Q: The site on this target, a peptidyl-prolyl cis-trans isomerase, features a tryptophan on a short helix. How does the starting minibinder sit against it?

Target: MEQYTADGYRVAEPLSEARTTSFRRADEVLAPGKDYRAVLETSKGRIVVDLFQDDAPRTVNNFVFLARHRFYDGVVFHRVLEDFMAQTGDPTGTGRGGPGYTFGDETDNGRRHDGKGVLSMANAGPDTNGSQFFITFTATPWLDGKHTVFGRVLEGEAVLDALQRVDPSRGARVQPDTLERVYILESL

Starting binder: PTEEERQEIIKHMKQLFQNRANKNKKAIKTEGKEKAKDKIKIGERGNIGMVEHAYMDGVITEEDKDNLILEVKKKALKLFIELALK

Co-folded model of the target and the binder:
Amino acid sequence: MEQYTADGYRVAEPLSEARTTSFRRADEVLAPGKDYRAVLETSKGRIVVDLFQDDAPRTVNNFVFLARHRFYDGVVFHRVLEDFMAQTGDPTGTGRGGPGYTFGDETDNGRRHDGKGVLSMANAGPDTNGSQFFITFTATPWLDGKHTVFGRVLEGEAVLDALQRVDPSRGARVQPDTLERVYILESL
Amino acid sequence: PTEEERQEIIKHMKQLFQNRANKNKKAIKTEGKEKAKDKIKIGERGNIGMVEHAYMDGVITEEDKDNLILEVKKKALKLFIELALK
Repeated sequence: MEQYTADGYRVAEPLSEARTTSFRRADEVLAPGKDYRAVLETSKGRIVVDLFQDDAPRTVNNFVFLARHRFYDGVVFHRVLEDFMAQTGDPTGTGRGGPGYTFGDETDNGRRHDGKGVLSMANAGPDTNGSQFFITFTATPWLDGKHTVFGRVLEGEAVLDALQRVDPSRGARVQPDTLERVYILESL
Repeated sequence: PTEEERQEIIKHMKQLFQNRANKNKKAIKTEGKEKAKDKIKIGERGNIGMVEHAYMDGVITEEDKDNLILEVKKKALKLFIELALK
């Protein structure tokens, strides 16, 4: 983590000592004028992502809020489909869970699913964002306008290739990989 | 989406199916039979998953979904036959 402070970022302190997986709403946690990144520590290695706080402020605020409350600690990559995407962020691991609330889409911002390493929100239709998100393995333009793009991978694309492929519609017989911890980096 | 936009999405998915088929053909030539078999299965499931997601999002019709899934399954079958003849 110290290498990220040399890049002009600090690790934001956790907001909880214990993991919290249910909330009424996300509190505002983004500071004005700051840039945000995240470090996703997975069972297959580290992924560093940029967060698009100016283009998806509510979505990035939600992600940062949940990460700082240790919400994502130990959640599985419950749906990882070759040539498509890896999905995570459900504390139940079932694909049906969330943080106890939903919030609106931020899809009218010029960000697109235009390649590998795009971070975007999973949902159950318009304005149903919770905690689940996915990272693309390829361009998925059919998702544009339907899912909020809120970040992109800066480092760790090889980790995406190493994630255990899991199709829950076919009965998983393998141990899913885990998102063990998410650290938030805030610009100095 | 417009009819034109829907057709472009379908074209994009078909290109992804072909890309997967090409990777699997390479695996058949360069890897052991069980490893190649697993790649064909995993690729087929990934391609079907993206089609199903597009249908659930309302960007393709049920008929489009059925036709695309059939195409994915036919490509996978052809590759399984090619693997068996190796």

A: All structures and binding effects here are computed predictions, not measurements. The binder surrounds that tryptophan, Trp142, with Ile9, His12, Met13 and Leu16 from helix 1 and Met50 and Ala54 from helix 2. Its Arg20 forms salt bridges with the target's Glu82 and Asp83, and its Lys23 also pairs with Asp83.

Along helix 2, binder Ile42 and Arg45 meet target Arg165 and Arg170 respectively, while binder Met50 and His53 rest against target Phe84. Binder His53 and Asp57 hydrogen-bond to target His147, and binder Asp57 and Val59 reach target Lys146.

Q: Binder Ala54, in helix 2, lies against target Trp142. Does the Ala54→Tyr variant gain or lose affinity?

A: It loses a great deal of predicted affinity, and no reliable bound arrangement emerges. A methyl group fits beside the tryptophan, whereas a tyrosine ring probably finds no room. The starting design remains the baseline.

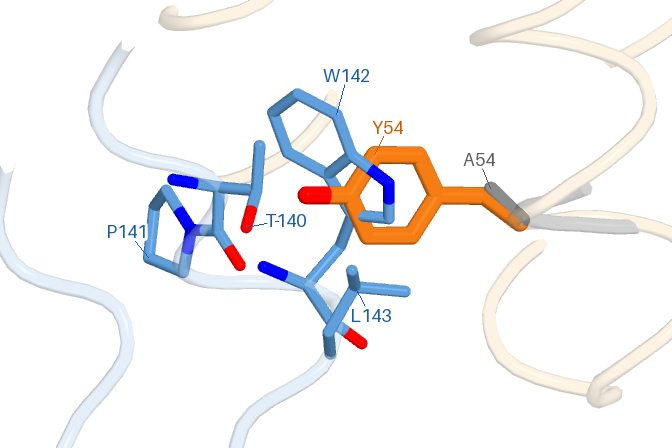
Ala54→Tyr is laid onto the earlier pose near target Trp142 and Leu143, with the old side chain gray, the new one orange and target residues blue. These views use one predicted model apiece and draw its polar contacts as dashes; the description keeps to bonds found in a majority of the models.

Q: Binder Leu16 meets the same tryptophan from helix 1. Does Leu16→Phe damage binding?

A: It does; predicted binding suffers badly, so leucine stays. The variant cannot be placed on the target with confidence. Phenylalanine is also hydrophobic, but its larger, flat ring may not fit the space leucine fills.

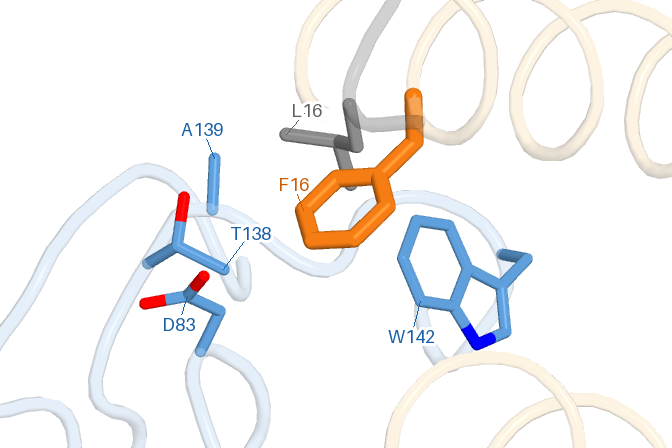
Leu16→Phe is shown with target Asp83, Thr138, Ala139 and Trp142.

Q: Binder Ala21, in helix 1, has no consistent contact with the target. Does Ala21→Val leave affinity intact?

A: No, predicted affinity actually increases sharply, and this variant becomes the baseline. Valine makes no consistent contact either, so the interface does not explain the gain. Better packing within the binder is one possibility.

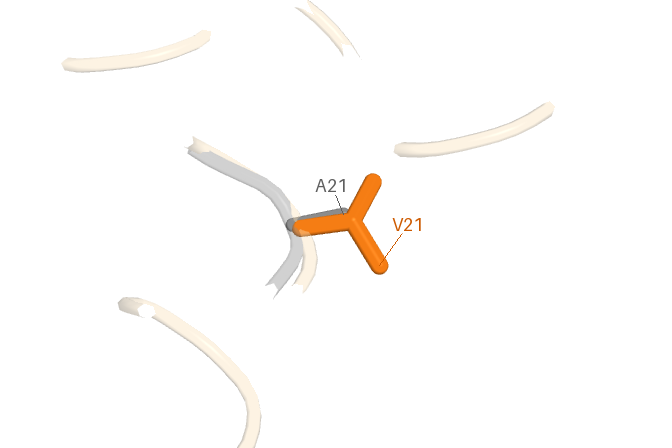
Ala21→Val is shown with no target residue close enough to draw.

Q: Binder Arg45, in helix 2, rests against target Arg170. Would you call the Arg45→Glu variant a stronger or weaker binder?

A: Stronger, by prediction, and Glu45 joins Val21 in the baseline. The glutamate still lies against Arg170, though it also comes near the target's negatively charged Asp167. Replacing a positive charge beside Arg170 with a negative one plausibly outweighs that new repulsion.

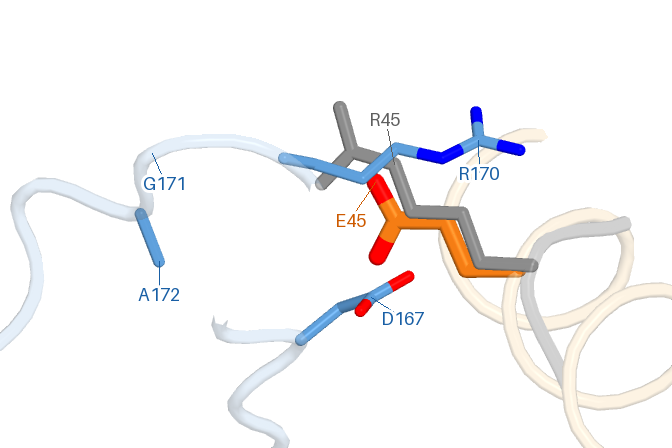
Arg45→Glu is shown near target Asp167 and Arg170.

Q: Binder Arg20, in helix 1, forms salt bridges with target Glu82 and Asp83. What does Arg20→His do to binding?

A: It greatly weakens predicted binding, so arginine stays. Histidine only grazes Asp83, probably being too short and too seldom charged to pair with this acidic loop. Other contacts shift, including a new hydrogen bond from binder His53 to target Arg79, without making up the loss.

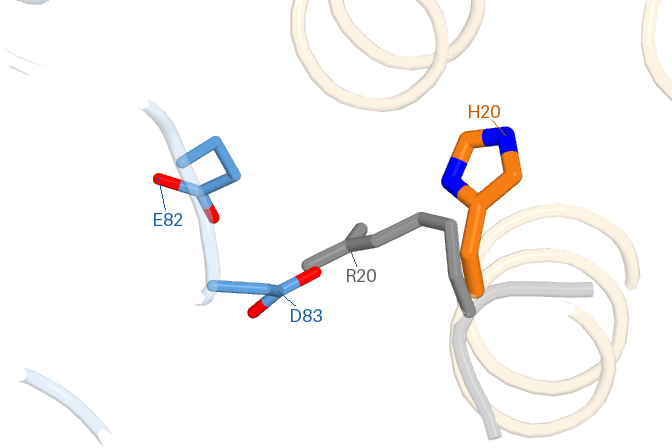
Arg20→His is shown beside target Glu82 and Asp83.

Q: Binder Ile48, in helix 2, just brushes target Arg170. Tell me whether Ile48→Leu gains or loses affinity.

A: Neither; predicted affinity is about the same, and the baseline keeps isoleucine. Leucine has no lasting contact with the target, which suggests the original light touch contributes little.

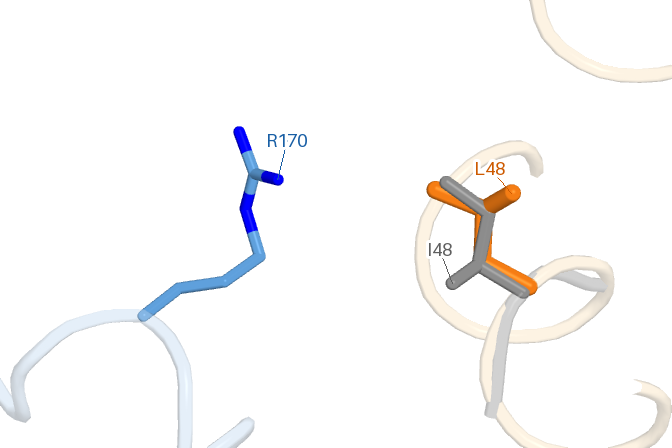
Ile48→Leu is shown with target Arg170.

Q: Binder His12, in helix 1, sits against target Pro141 and Trp142. Assess whether His12→Tyr damages binding.

A: It doesn't; modelled binding is stable. Tyrosine keeps those contacts and adds a hydrogen bond to the backbone of target Ala139. Either ring seems to serve, and the new bond may merely replace one with water. His12 stays in the baseline.

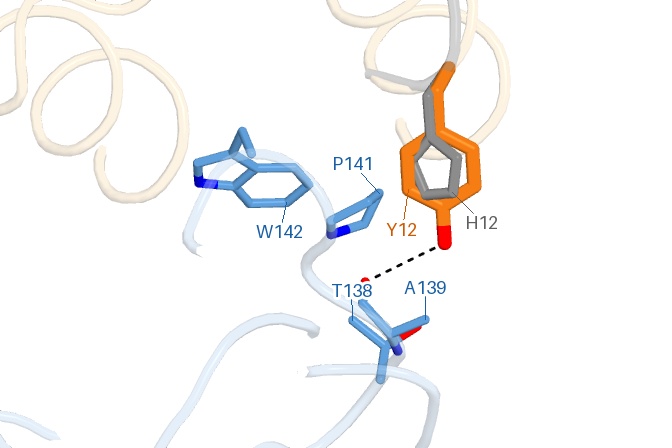
His12→Tyr is shown with target Thr138, Ala139, Pro141 and Trp142.

Q: Binder Asn47, in helix 2, makes glancing contact with target Glu82 and Asp83. Does Asn47→Leu leave affinity intact?

A: Yes, predicted affinity is essentially intact, though the change is not carried forward. Leucine touches the same residues just as lightly, so neither side chain appears to contribute much. Some packing by binder Met50, His53 and Ala54 disappears at no evident cost.

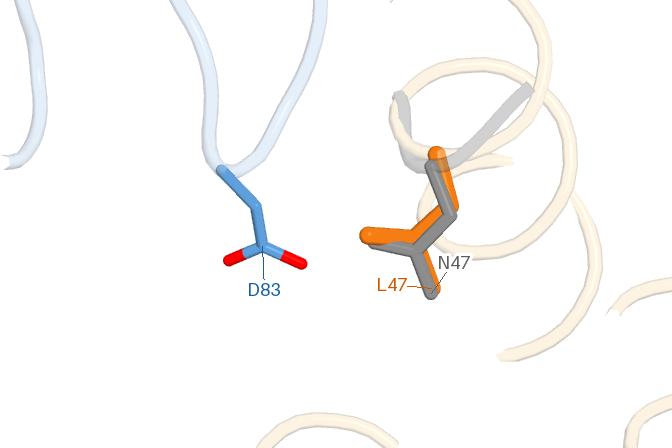
Asn47→Leu is shown next to target Asp83.

Q: Suppose binder Arg20, the partner of target Glu82 and Asp83, becomes proline. Is the Arg20→Pro variant stronger or weaker?

A: Far weaker in the prediction, with no dependable placement on the target. Proline removes the positive charge and probably also distorts helix 1, since it lacks the backbone hydrogen that helical bonding needs. The baseline stands.

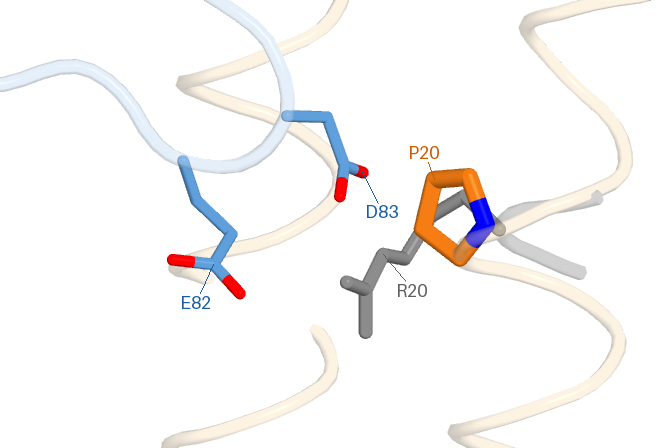
Arg20→Pro is laid onto the earlier pose beside target Glu82 and Asp83.

Q: Binder Gly46, in helix 2, skims target Leu81, Glu82 and Phe84. What does Gly46→Tyr do to binding?

A: It severely weakens predicted binding, and glycine is kept. The modelled complex is too uncertain to assign contacts. The helix probably passes so close to the target here that a ring would collide with it.

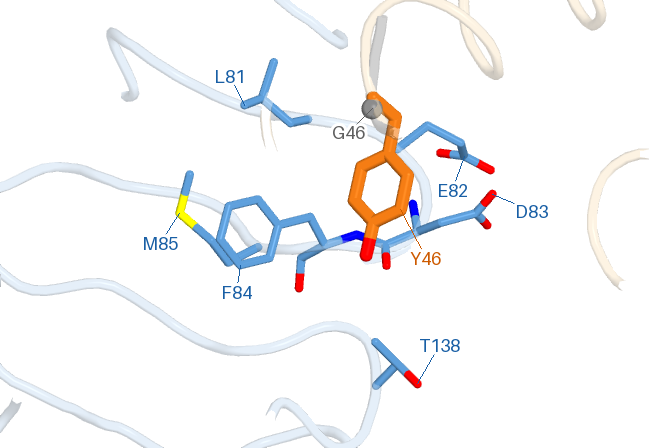
Gly46→Tyr is laid onto the earlier pose near target Leu81, Glu82, Asp83 and Phe84.

Q: Binder Met13, in helix 1, leans on target Trp142. Does Met13→Ile gain or lose affinity?

A: It loses predicted affinity, so methionine stays. Isoleucine still meets Trp142, and the contacts alone don't explain the drop. Its stiffer, branched side chain may follow the ring less closely than flexible methionine does.

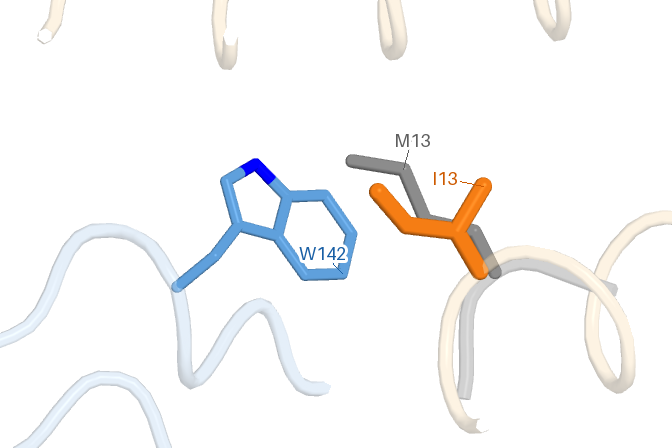
Met13→Ile is shown against target Trp142.

Q: Returning to binder Gly46 and its light contact with target Leu81, Glu82 and Phe84, does Gly46→Leu damage binding?

A: It does; computed binding suffers heavily, and the baseline is unchanged. No trustworthy bound structure emerges. With leucine faring like tyrosine, the likely problem is bulk rather than anything peculiar to an aromatic ring.

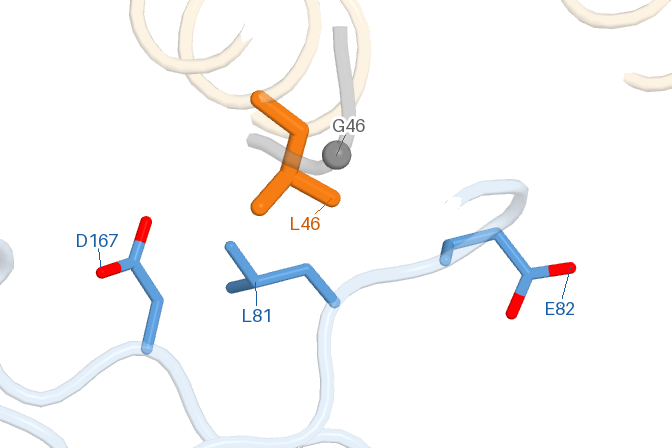
Gly46→Leu is shown with target Leu81, Glu82 and Asp167.

Q: Binder Gly43, in helix 2, only just reaches target Glu82. Does Gly43→Arg leave affinity intact?

A: No, predicted affinity drops steeply, so glycine stays. The new arginine forms a salt bridge with target Asp83, but binder Arg20 loses its bridge to Glu82 and settles against Asp83. Binder Met50 and His53 also lose some packing. The arginines may compete for the same acidic loop, so that the added bridge disturbs a better arrangement.

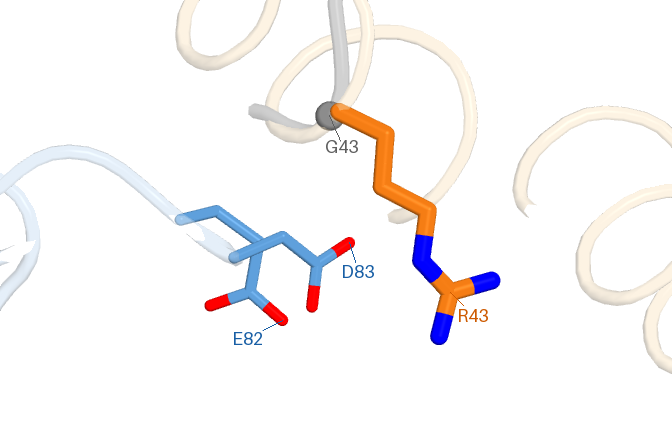
Gly43→Arg is shown beside target Glu82 and Asp83.

Q: Binder Gly49, in helix 2, lightly touches target Arg79, Leu81 and Phe84. Would Gly49→Ala make a stronger or weaker binder?

A: Much weaker, as modelled, and the change is dropped. Alanine does sit against Leu81 and Phe84, but more contact need not mean a better fit. Even a methyl group may prop the helix away from the target's strands.

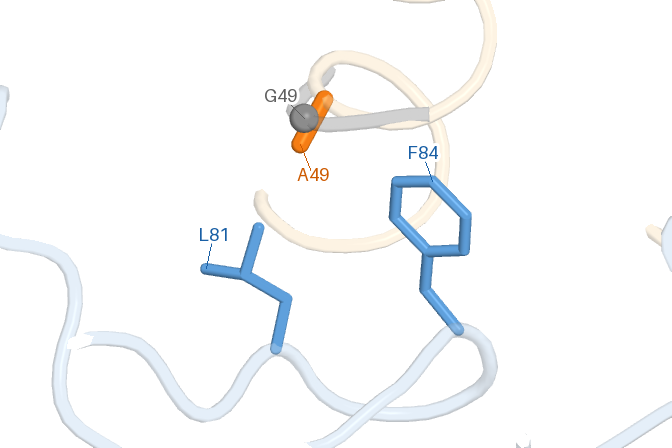
Gly49→Ala is shown with target Leu81 and Phe84.

Q: At that same glycine, close to target Arg79, Leu81 and Phe84, what does Gly49→Asp do to binding?

A: It weakens predicted binding drastically, leaving the binder's placement uncertain. Aspartate could in principle pair with Arg79, but it probably crowds the site as alanine seems to, while also pressing a charge against hydrophobic residues. Gly49 remains.

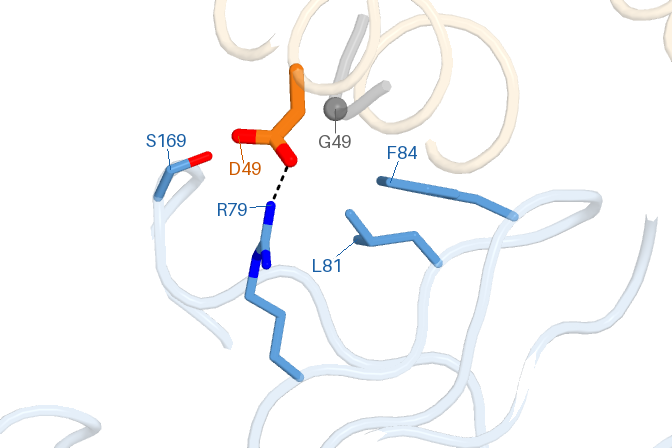
Gly49→Asp is shown with target Arg79, Leu81, Phe84 and Ser169.

Q: Binder Glu44, in helix 2, makes no regular contact with the target. Tell me whether Glu44→Gln gains or loses affinity.

A: Neither; computed affinity is roughly unchanged, and the baseline keeps glutamate. Glutamine does not engage the target either, so the charge here appears to matter little.

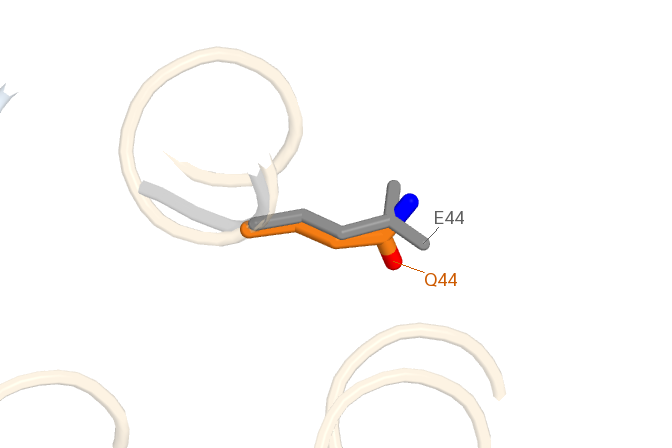
Glu44→Gln is shown with no target residue near enough to appear.

Q: Binder Asn47 still just grazes target Glu82 and Asp83. Assess whether Asn47→His damages binding.

A: It doesn't; predicted binding improves, and His47 enters the baseline. Histidine lies against Asp83 and hydrogen-bonds to it. Binder Leu16 gains contact with target Thr138 and binder Arg20 packs against Glu82, while binder His53 leaves target Leu143. Histidine may offer both the reach that asparagine lacks and the hydrogen-bond donor that leucine lacks.

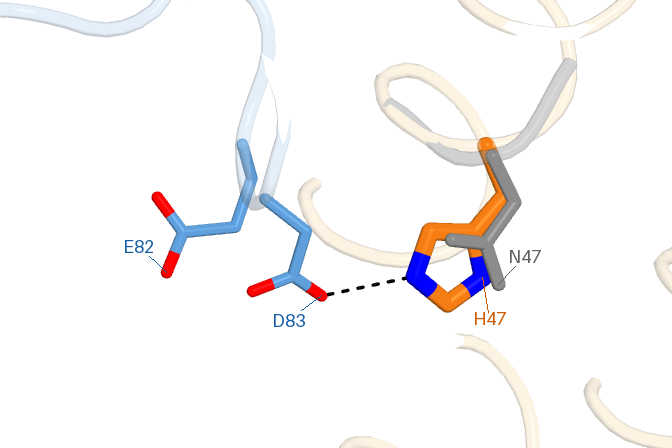
Asn47→His is shown beside target Glu82 and Asp83.

Q: Which design comes out best overall?

A: The one carrying Ala21→Val, Arg45→Glu and Asn47→His. It is predicted to bind far better than the starting design, and its interface is modelled with confidence.

Its sequence is: PTEEERQEIIKHMKQLFQNRVNKNKKAIKTEGKEKAKDKIKIGEEGHIGMVEHAYMDGVITEEDKDNLILEVKKKALKLFIELALK

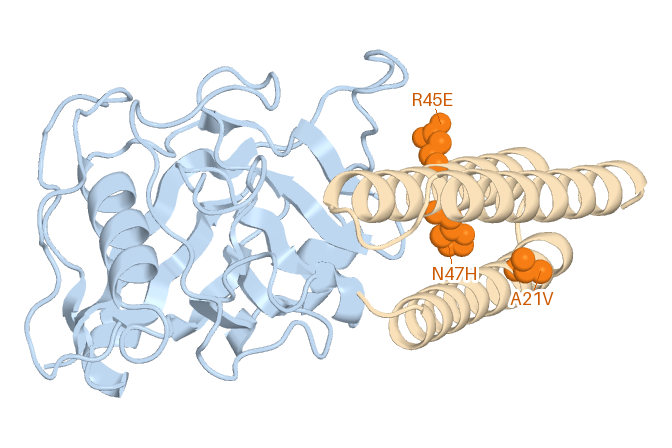
The whole final complex is shown with the target pale blue, the binder pale orange and the side chains that differ from the start as orange spheres.

Q: What does this target want from a binder?

A: The predictions favor a closely fitted, mostly hydrophobic cradle for target Trp142, built from binder Ile9, His12, Met13, Leu16 and Met50. Position 12 accepts either histidine or tyrosine, but methionine is preferred to isoleucine at 13, leucine to phenylalanine at 16, and alanine to tyrosine at nearby 54. Binder Met50 and His53 cover target Phe84, and binder Asp57 bonds to target Lys146 and His147, though no variant tests those positions.

At the target's Glu82 and Asp83, they favor the binder's long, positive Arg20, supported by a hydrogen-bonding histidine at 47. Facing target Arg170, they prefer glutamate to arginine at binder position 45. Away from the interface, they strongly prefer valine to alanine at 21, for reasons the contacts leave open.

They argue against losing Arg20, placing another arginine at 43, or enlarging binder Gly46 and Gly49. Where helix 2 runs past target Leu81 and Phe84, the best predicted fit comes from having no side chain at all.